Engineer: The target is a FAS1-like dehydratase domain-containing protein: MRTRPVSYPVEKGRIAFFCDVVGETNPIHFDEAAARKAGFATIVAPPTFPMVIDLETTNAAKRLGFTPVFDLVRCDLRYLLHGTERYEYSGHLLAGDEITITHEVLGFEDKKGGALELCHLRASLTHAERGEVVAIRRTLVHRLA

The starting minibinder is: RRLPGDVEVEVKRDGDTTRLVVRSREDPRRPAVAVFRASADGHIVDVDFEFPSPPAFFLFQDLLLRRR

The predicted pose of the binder on its target:
């Protein structure tokens, strides 16, 4: 199972806002000259920015009438206990990028004798010219009993 | 949906680890906690979410999606 692709414009204002939320102050996330001196083409998003893209594109999917990944796997927030994510970078998220995200359901497994359900997901964050720049691997843990 | 001003945010950074704690005024004993760990080369970022209750996840959504 896969979601329909959703596009997201990476904007420096959103990068700056998110950096303020997480206490990130490195000038490479705010200032083009600093980013270029550090070897980036322009302002680079902080390492945790895929969380923002995922949340914002989930809302965008709903506005477009697309089924978001949480509905596809029937995620019930009332029973969601724990989640883990791993971001795997093969490129960088830069201000001005247009990023397309697609989620794929990898599978389900039971733990603790069926008391817990694990749902494994993978999202691809793709730039049209540079290919996949970040993958998100996610595991959702639901209490069943 | 709660406005971002109704939450308190605590951030602790220690090396490659960042701990983010988000508390609502209504239930400050049940914070949403995220722990971010970046690899030295920056290619891998692990995120662990620690929810004392399922509604704590909404605190992250409210905080991260607030208007610029």
């Amino acid at each position: 199972m896969r979601t329909r692709p959703v596009s997201y414009p990476v904007e420096k204002g959103r990068i700056a806002f998110f950096c303020d939320v997480v206490g990130e102050t490195n000038p490479i996330h705010f200032d083009e000259a600093a980013a270029r001196k550090a070897g980036f083409a322009t302002i680079v998003a902080p390492p945790t920015f895929p969380m923002v893209i995922d949340l914002e594109t989930t809302n965008a999917a709903k506005r477009l009438g697309f089924t978001p990944v949480f509905d596809l796997v029937r995620c019930d927030l009332r029973y969601l206990l724990h989640g883990t994510e791993r971001y795997e970078y093969s490129g960088h998220l830069l201000a001005g990028d247009e990023i397309t995200i697609t989620h794929e359901v990898l599978g389900f497994e039971d733990k603790k004798g069926g008391a817990l359900e694990l749902c494994h997901l993978r999202a691809s964050l793709t730039h049209a010219e540079r290919g996949e720049v970040v993958a998100i691997r996610r595991t959702l843990v639901h209490r069943l009993a | 949906r709660r406005l971002p001003g109704d939450v308190e945010v605590e951030v602790k950074r220690d090396g490659d680890t960042t701990r983010l704690v988000v508390r609502s005024r209504e239930d400050p004993r049940r914070p949403a906690v995220a722990v971010f760990r970046a690899s030295a080369d920056g290619h891998i970022v692990d995120v662990d979410f620690e929810f004392p209750s399922p509604p704590a996840f909404f605190l992250f959504q409210d905080l991260l999606l607030r208007r610029r």

Analyst: All structures here, and all gains, losses and neutral effects, are computed estimates rather than measurements.

Engineer: The first variant combines p.Phe57Asn and p.Leu63Tyr, at helix positions touching the target's Leu77 and Val21, respectively. What happens?

Analyst: The pair is predicted to be harmless. Neither new residue keeps a consistent contact, but binder Phe51 picks up target Leu80 and His82, perhaps compensating. The starting design stays.

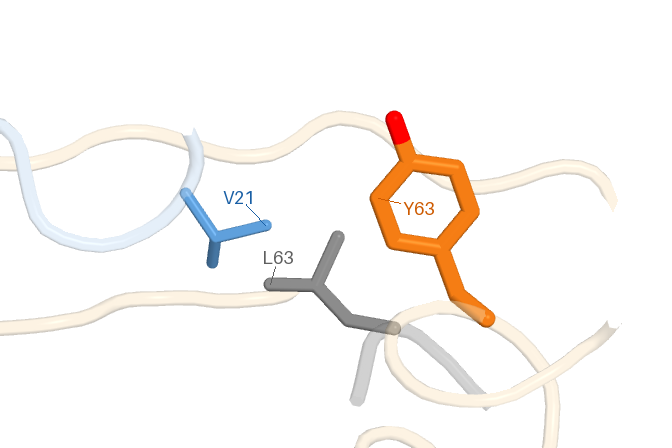
Binder p.Leu63Tyr near target Val21, with the old side chain gray, the new one orange and target residues blue, as in every close-up. Here and below, any dashes link polar atoms that lie close in one sampled model; a bond that most other predictions lack is treated as absent in the text.

Engineer: What about p.Arg13Leu with p.Phe51Leu? Arg13 forms a salt bridge with target Glu24, while Phe51 grazes target Leu81.

Analyst: This is also predicted to be harmless, and is not kept. Both leucines only brush the target, so the salt bridge seems dispensable here.

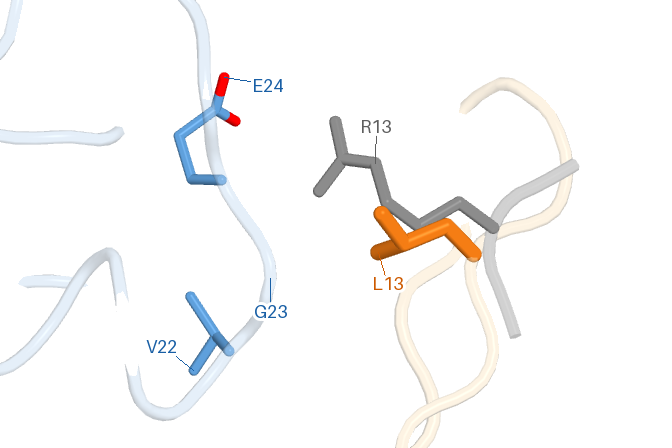
Binder p.Arg13Leu with target Val22, Gly23 and Glu24.

Engineer: And p.Val45Ile? This strand residue rests against target Pro47 and Tyr87, and its backbone hydrogen-bonds to Tyr87's.

Analyst: The prediction is harmless. Isoleucine preserves those contacts, probably because it is another branched residue suited to strands. Valine stays.

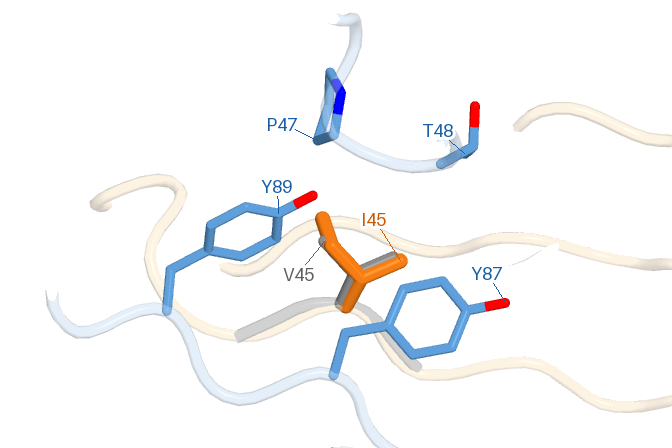
Binder p.Val45Ile with target Pro47, Thr48, Tyr87 and Tyr89.

Engineer: In the binder's helix, Leu65 lies against target Leu55 and Glu56. How does p.Leu65Phe fare?

Analyst: It is predicted to be very harmful. No reliable binding arrangement emerges, so its contacts are unknown. The rigid ring may not fit against the target's helix. Leucine remains.

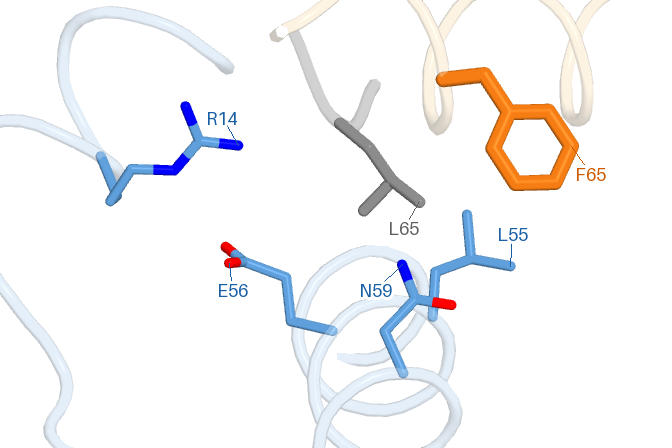
Binder p.Leu65Phe, overlaid on the earlier design's pose, with target Arg14, Leu55, Glu56 and Asn59.

Engineer: Suppose p.Val45Ile, beside target Pro47 and Tyr87, comes with p.Pro54Ala, where proline skims target Leu77 and Arg78.

Analyst: Together they are predicted to be harmless. Ile45 again matches valine's contacts, and Ala54 settles against Leu77 without evident benefit. Neither is adopted.

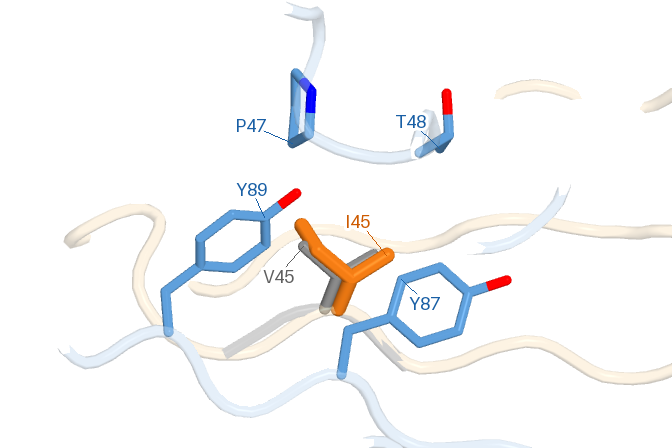
Binder p.Val45Ile with target Pro47, Thr48, Tyr87 and Tyr89.

Engineer: Next come p.Ile44Glu and p.Asp46Gly. Ile44 lies against target Arg86 and Glu88, and Asp46 forms a salt bridge with Arg86.

Analyst: That combination is predicted to be harmful and is dropped. Glu44 takes over the salt bridge but sits near the like charge of Glu88, while Gly46 makes little contact. Repulsion or glycine loosening the strand could be responsible; the two cannot be separated.

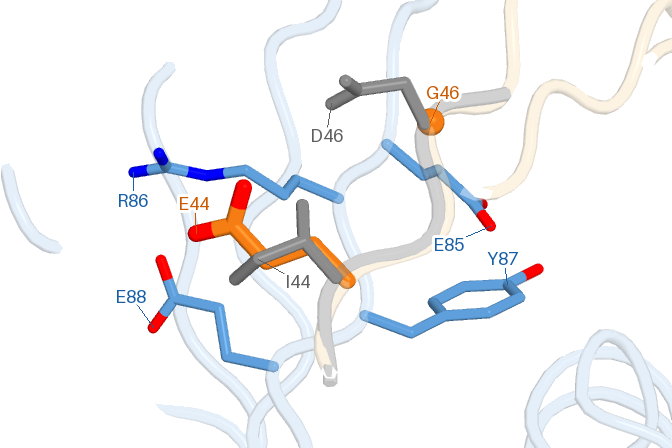
Binder p.Ile44Glu and p.Asp46Gly with target Glu85, Arg86, Tyr87 and Glu88.

Engineer: Loop residue His43 bonds backbone to backbone with target Tyr89. What does p.Hist43Tyr do?

Analyst: The substitution p.His43Tyr is predicted to be harmless. Tyrosine keeps the bond and adds contact with target Tyr89 and His92, apparently to no advantage. The starting design stands.

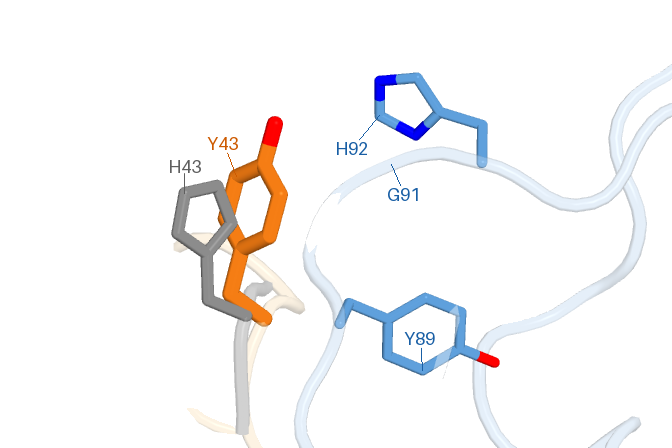
Binder p.His43Tyr with target Tyr89, Gly91 and His92.

Engineer: And p.His43Ser, at that same backbone bond, with p.Gln61Thr, where glutamine touches target Leu55?

Analyst: This pair is predicted to be helpful, making it the best design so far. Ser43 retains the bond, Thr61 still touches Leu55, and binder Pro54 now meets target Leu77. The contacts do not clearly explain the gain, and neither substitution can be credited alone.

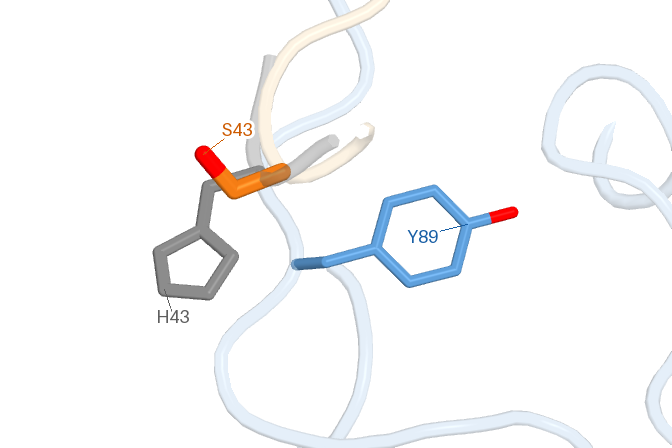
Binder p.His43Ser with target Tyr89.

Engineer: From there, consider p.Phe49Trp and p.Leu64Phe. Phe49 bonds to target Gly83's backbone and touches Gly83, Thr84, Glu85 and Leu140. Leu64 nestles among target Phe18, Met51 and Leu55.

Analyst: The larger rings are predicted to be harmless, but are not retained. Trp49 keeps the backbone bond and hydrogen-bonds to Glu85. Phe64 holds the same hydrophobic patch, its backbone bonding to target Arg14. Both sites seem to have spare room.

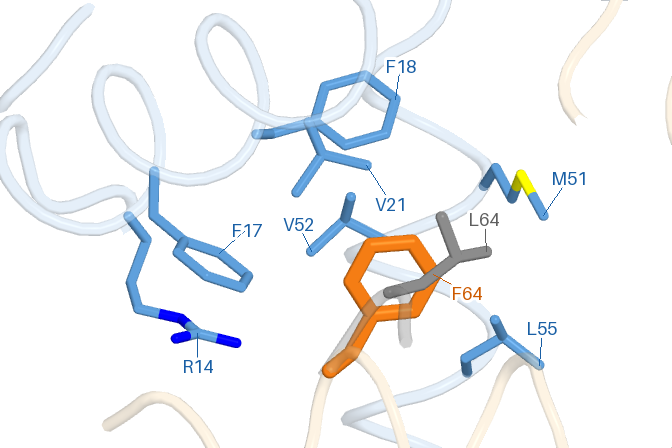
Binder p.Leu64Phe with target Arg14, Phe18, Met51 and Leu55.

Engineer: What about p.Ala38Val, at a strand position with no lasting target contact?

Analyst: It is predicted to be helpful and joins the best design so far. Valine reaches target Pro47, plausibly filling a small hydrophobic gap. Binder Phe51 also gains contact with target Leu80 and Leu81, while Phe49 and Phe57 lose some contacts.

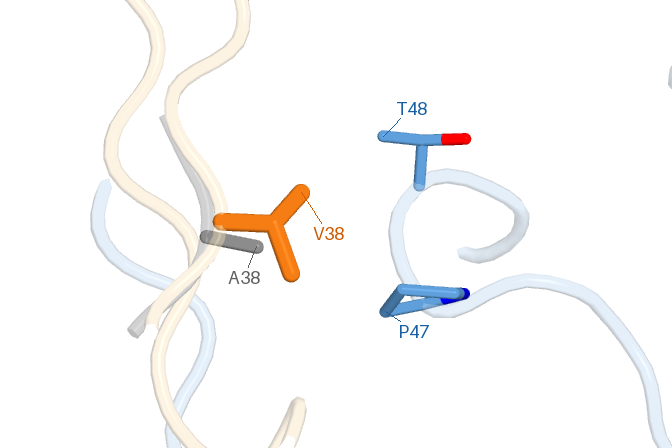
Binder p.Ala38Val with target Pro47 and Thr48.

Engineer: How does p.Ile44Val fare, where isoleucine touches target Arg86 and Glu88?

Analyst: Shortening it is predicted to be harmless. Valine touches only Arg86, suggesting the Glu88 contact is optional. Isoleucine stays.

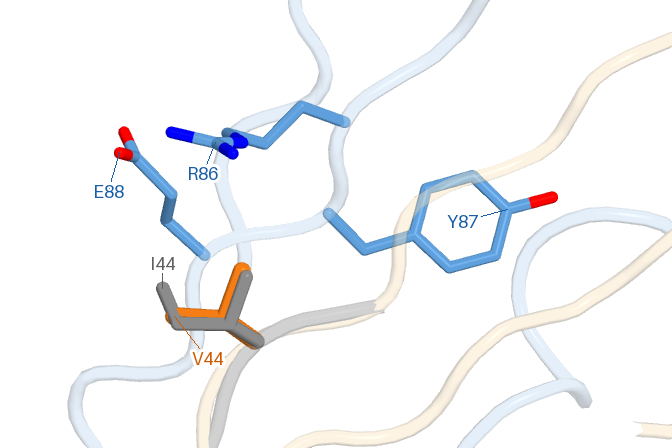
Binder p.Ile44Val with target Arg86, Tyr87 and Glu88.

Engineer: Now take p.Phe49Leu with p.Leu64Ile. Phe49's backbone bonds to target His82 and Gly83, and Leu64 contacts target Phe18, Met51 and Leu55.

Analyst: These are predicted to be helpful, and both are carried forward. Leu49 keeps its bonds and touches target Glu85. Ile64 keeps its hydrophobic neighbours and adds target Val52 and a backbone bond to Arg14, though binder Phe51 loses its recent contacts. Since aromatics here were neutral, shape may matter more than bulk, but either substitution could account for the gain.

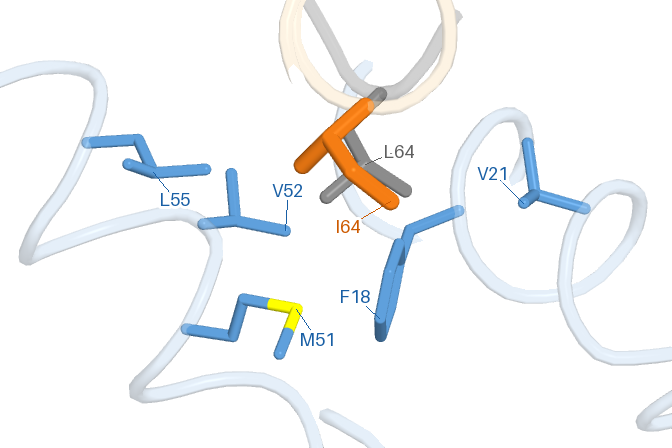
Binder p.Leu64Ile with target Phe18, Met51, Val52 and Leu55.

Engineer: What if p.Arg2Phe, in a loop without persistent target contact, accompanies p.Ile44Val, beside target Arg86 and Glu88?

Analyst: The variant is predicted to be harmless. Phe2 finds no stable partner, and Val44 again touches just Arg86. The best design so far is unchanged.

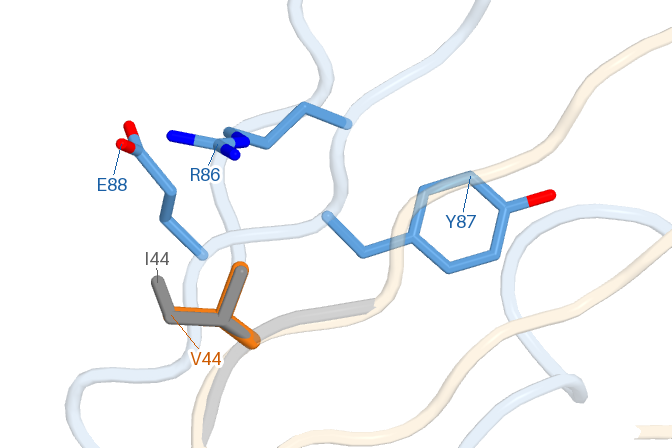
Binder p.Ile44Val with target Arg86, Tyr87 and Glu88.

Engineer: Helix residue Phe58 leans on target Leu77. What follows from p.Phe58Arg?

Analyst: Arginine is predicted to be harmless despite losing that contact, perhaps because binder Pro54 and Phe57 also cover Leu77. It is not adopted.

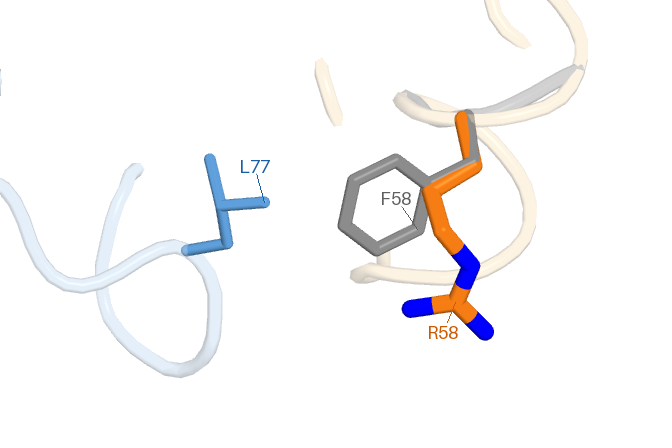
Binder p.Phe58Arg with target Leu77.

Engineer: And p.Glu50Asp, where the strand's glutamate only brushes target Leu81 and His82?

Analyst: Harmless is again the prediction. Aspartate keeps the charge and just grazes Leu81, so little seems at stake. Glutamate remains.

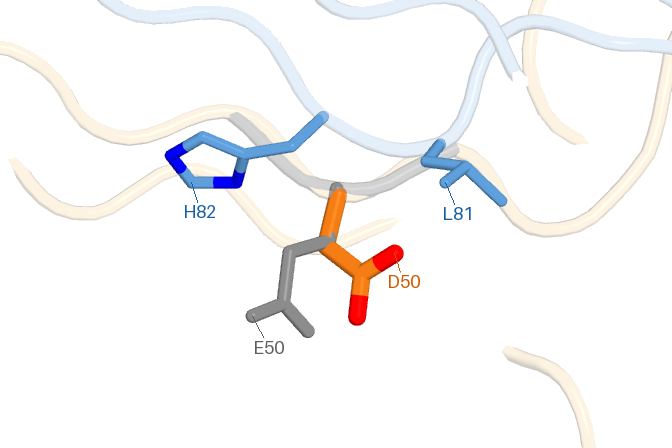
Binder p.Glu50Asp with target Leu81 and His82.

Engineer: How about p.Phe36Trp with p.Pro55Arg? Phe36 sits against target Thr48 and Met51, while Pro55 has no regular target partner.

Analyst: They are predicted to be harmless and are left out. Trp36 keeps Thr48 and trades Met51 for target Val22, possibly an even exchange. Arg55 stays unengaged.

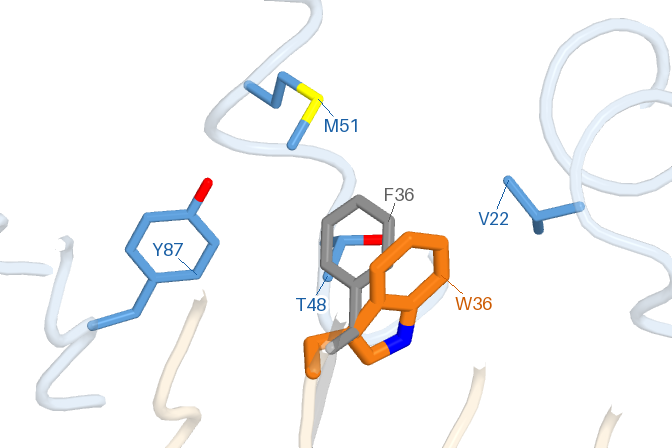
Binder p.Phe36Trp with target Val22, Thr48, Met51 and Tyr87.

Engineer: Which design is best overall?

Analyst: The one carrying p.Ala38Val, p.His43Ser, p.Phe49Leu, p.Gln61Thr and p.Leu64Ile. It is predicted to be far better than the start, with a confidently modelled interface: RRLPGDVEVEVKRDGDTTRLVVRSREDPRRPAVAVFRVSADGSIVDVDLEFPSPPAFFLFTDLILRRR

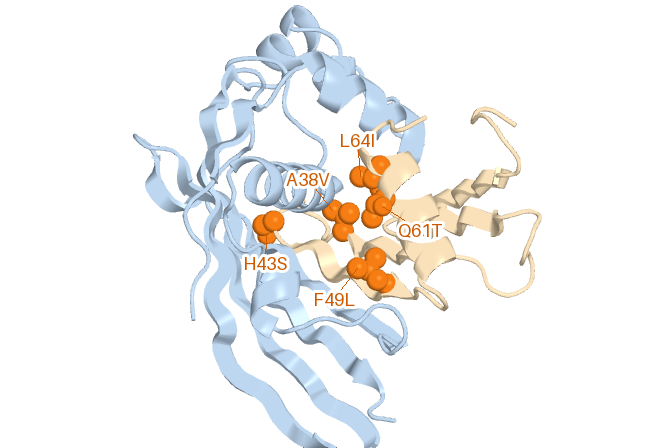
The whole final complex, with the target pale blue, the binder pale orange and side chains differing from the start as orange spheres.

Engineer: What does this target want from a binder?

Analyst: The predictions favor an edge strand pairing with the target's, through backbone bonds from binder positions 43, 45, 47 and 49 to target Tyr89, Tyr87, Glu85 and Gly83. Branched hydrophobic residues suit binder positions 44 and 45, with Asp46 facing target Arg86. The clearest single gain is valine at binder position 38, against target Pro47.

They also favor a hydrophobic helix face, with binder Ile64 among target Phe18, Met51, Val52 and Leu55, and binder Leu65 against target Leu55 and Glu56. Ile64 with Leu49, and Ser43 with Thr61, are supported only as pairs. Binder positions 13, 57, 58 and 63 appear tolerant, and larger aromatics bring no predicted gain wherever tried. Avoid phenylalanine at binder position 65, and glutamate at 44 combined with glycine at 46.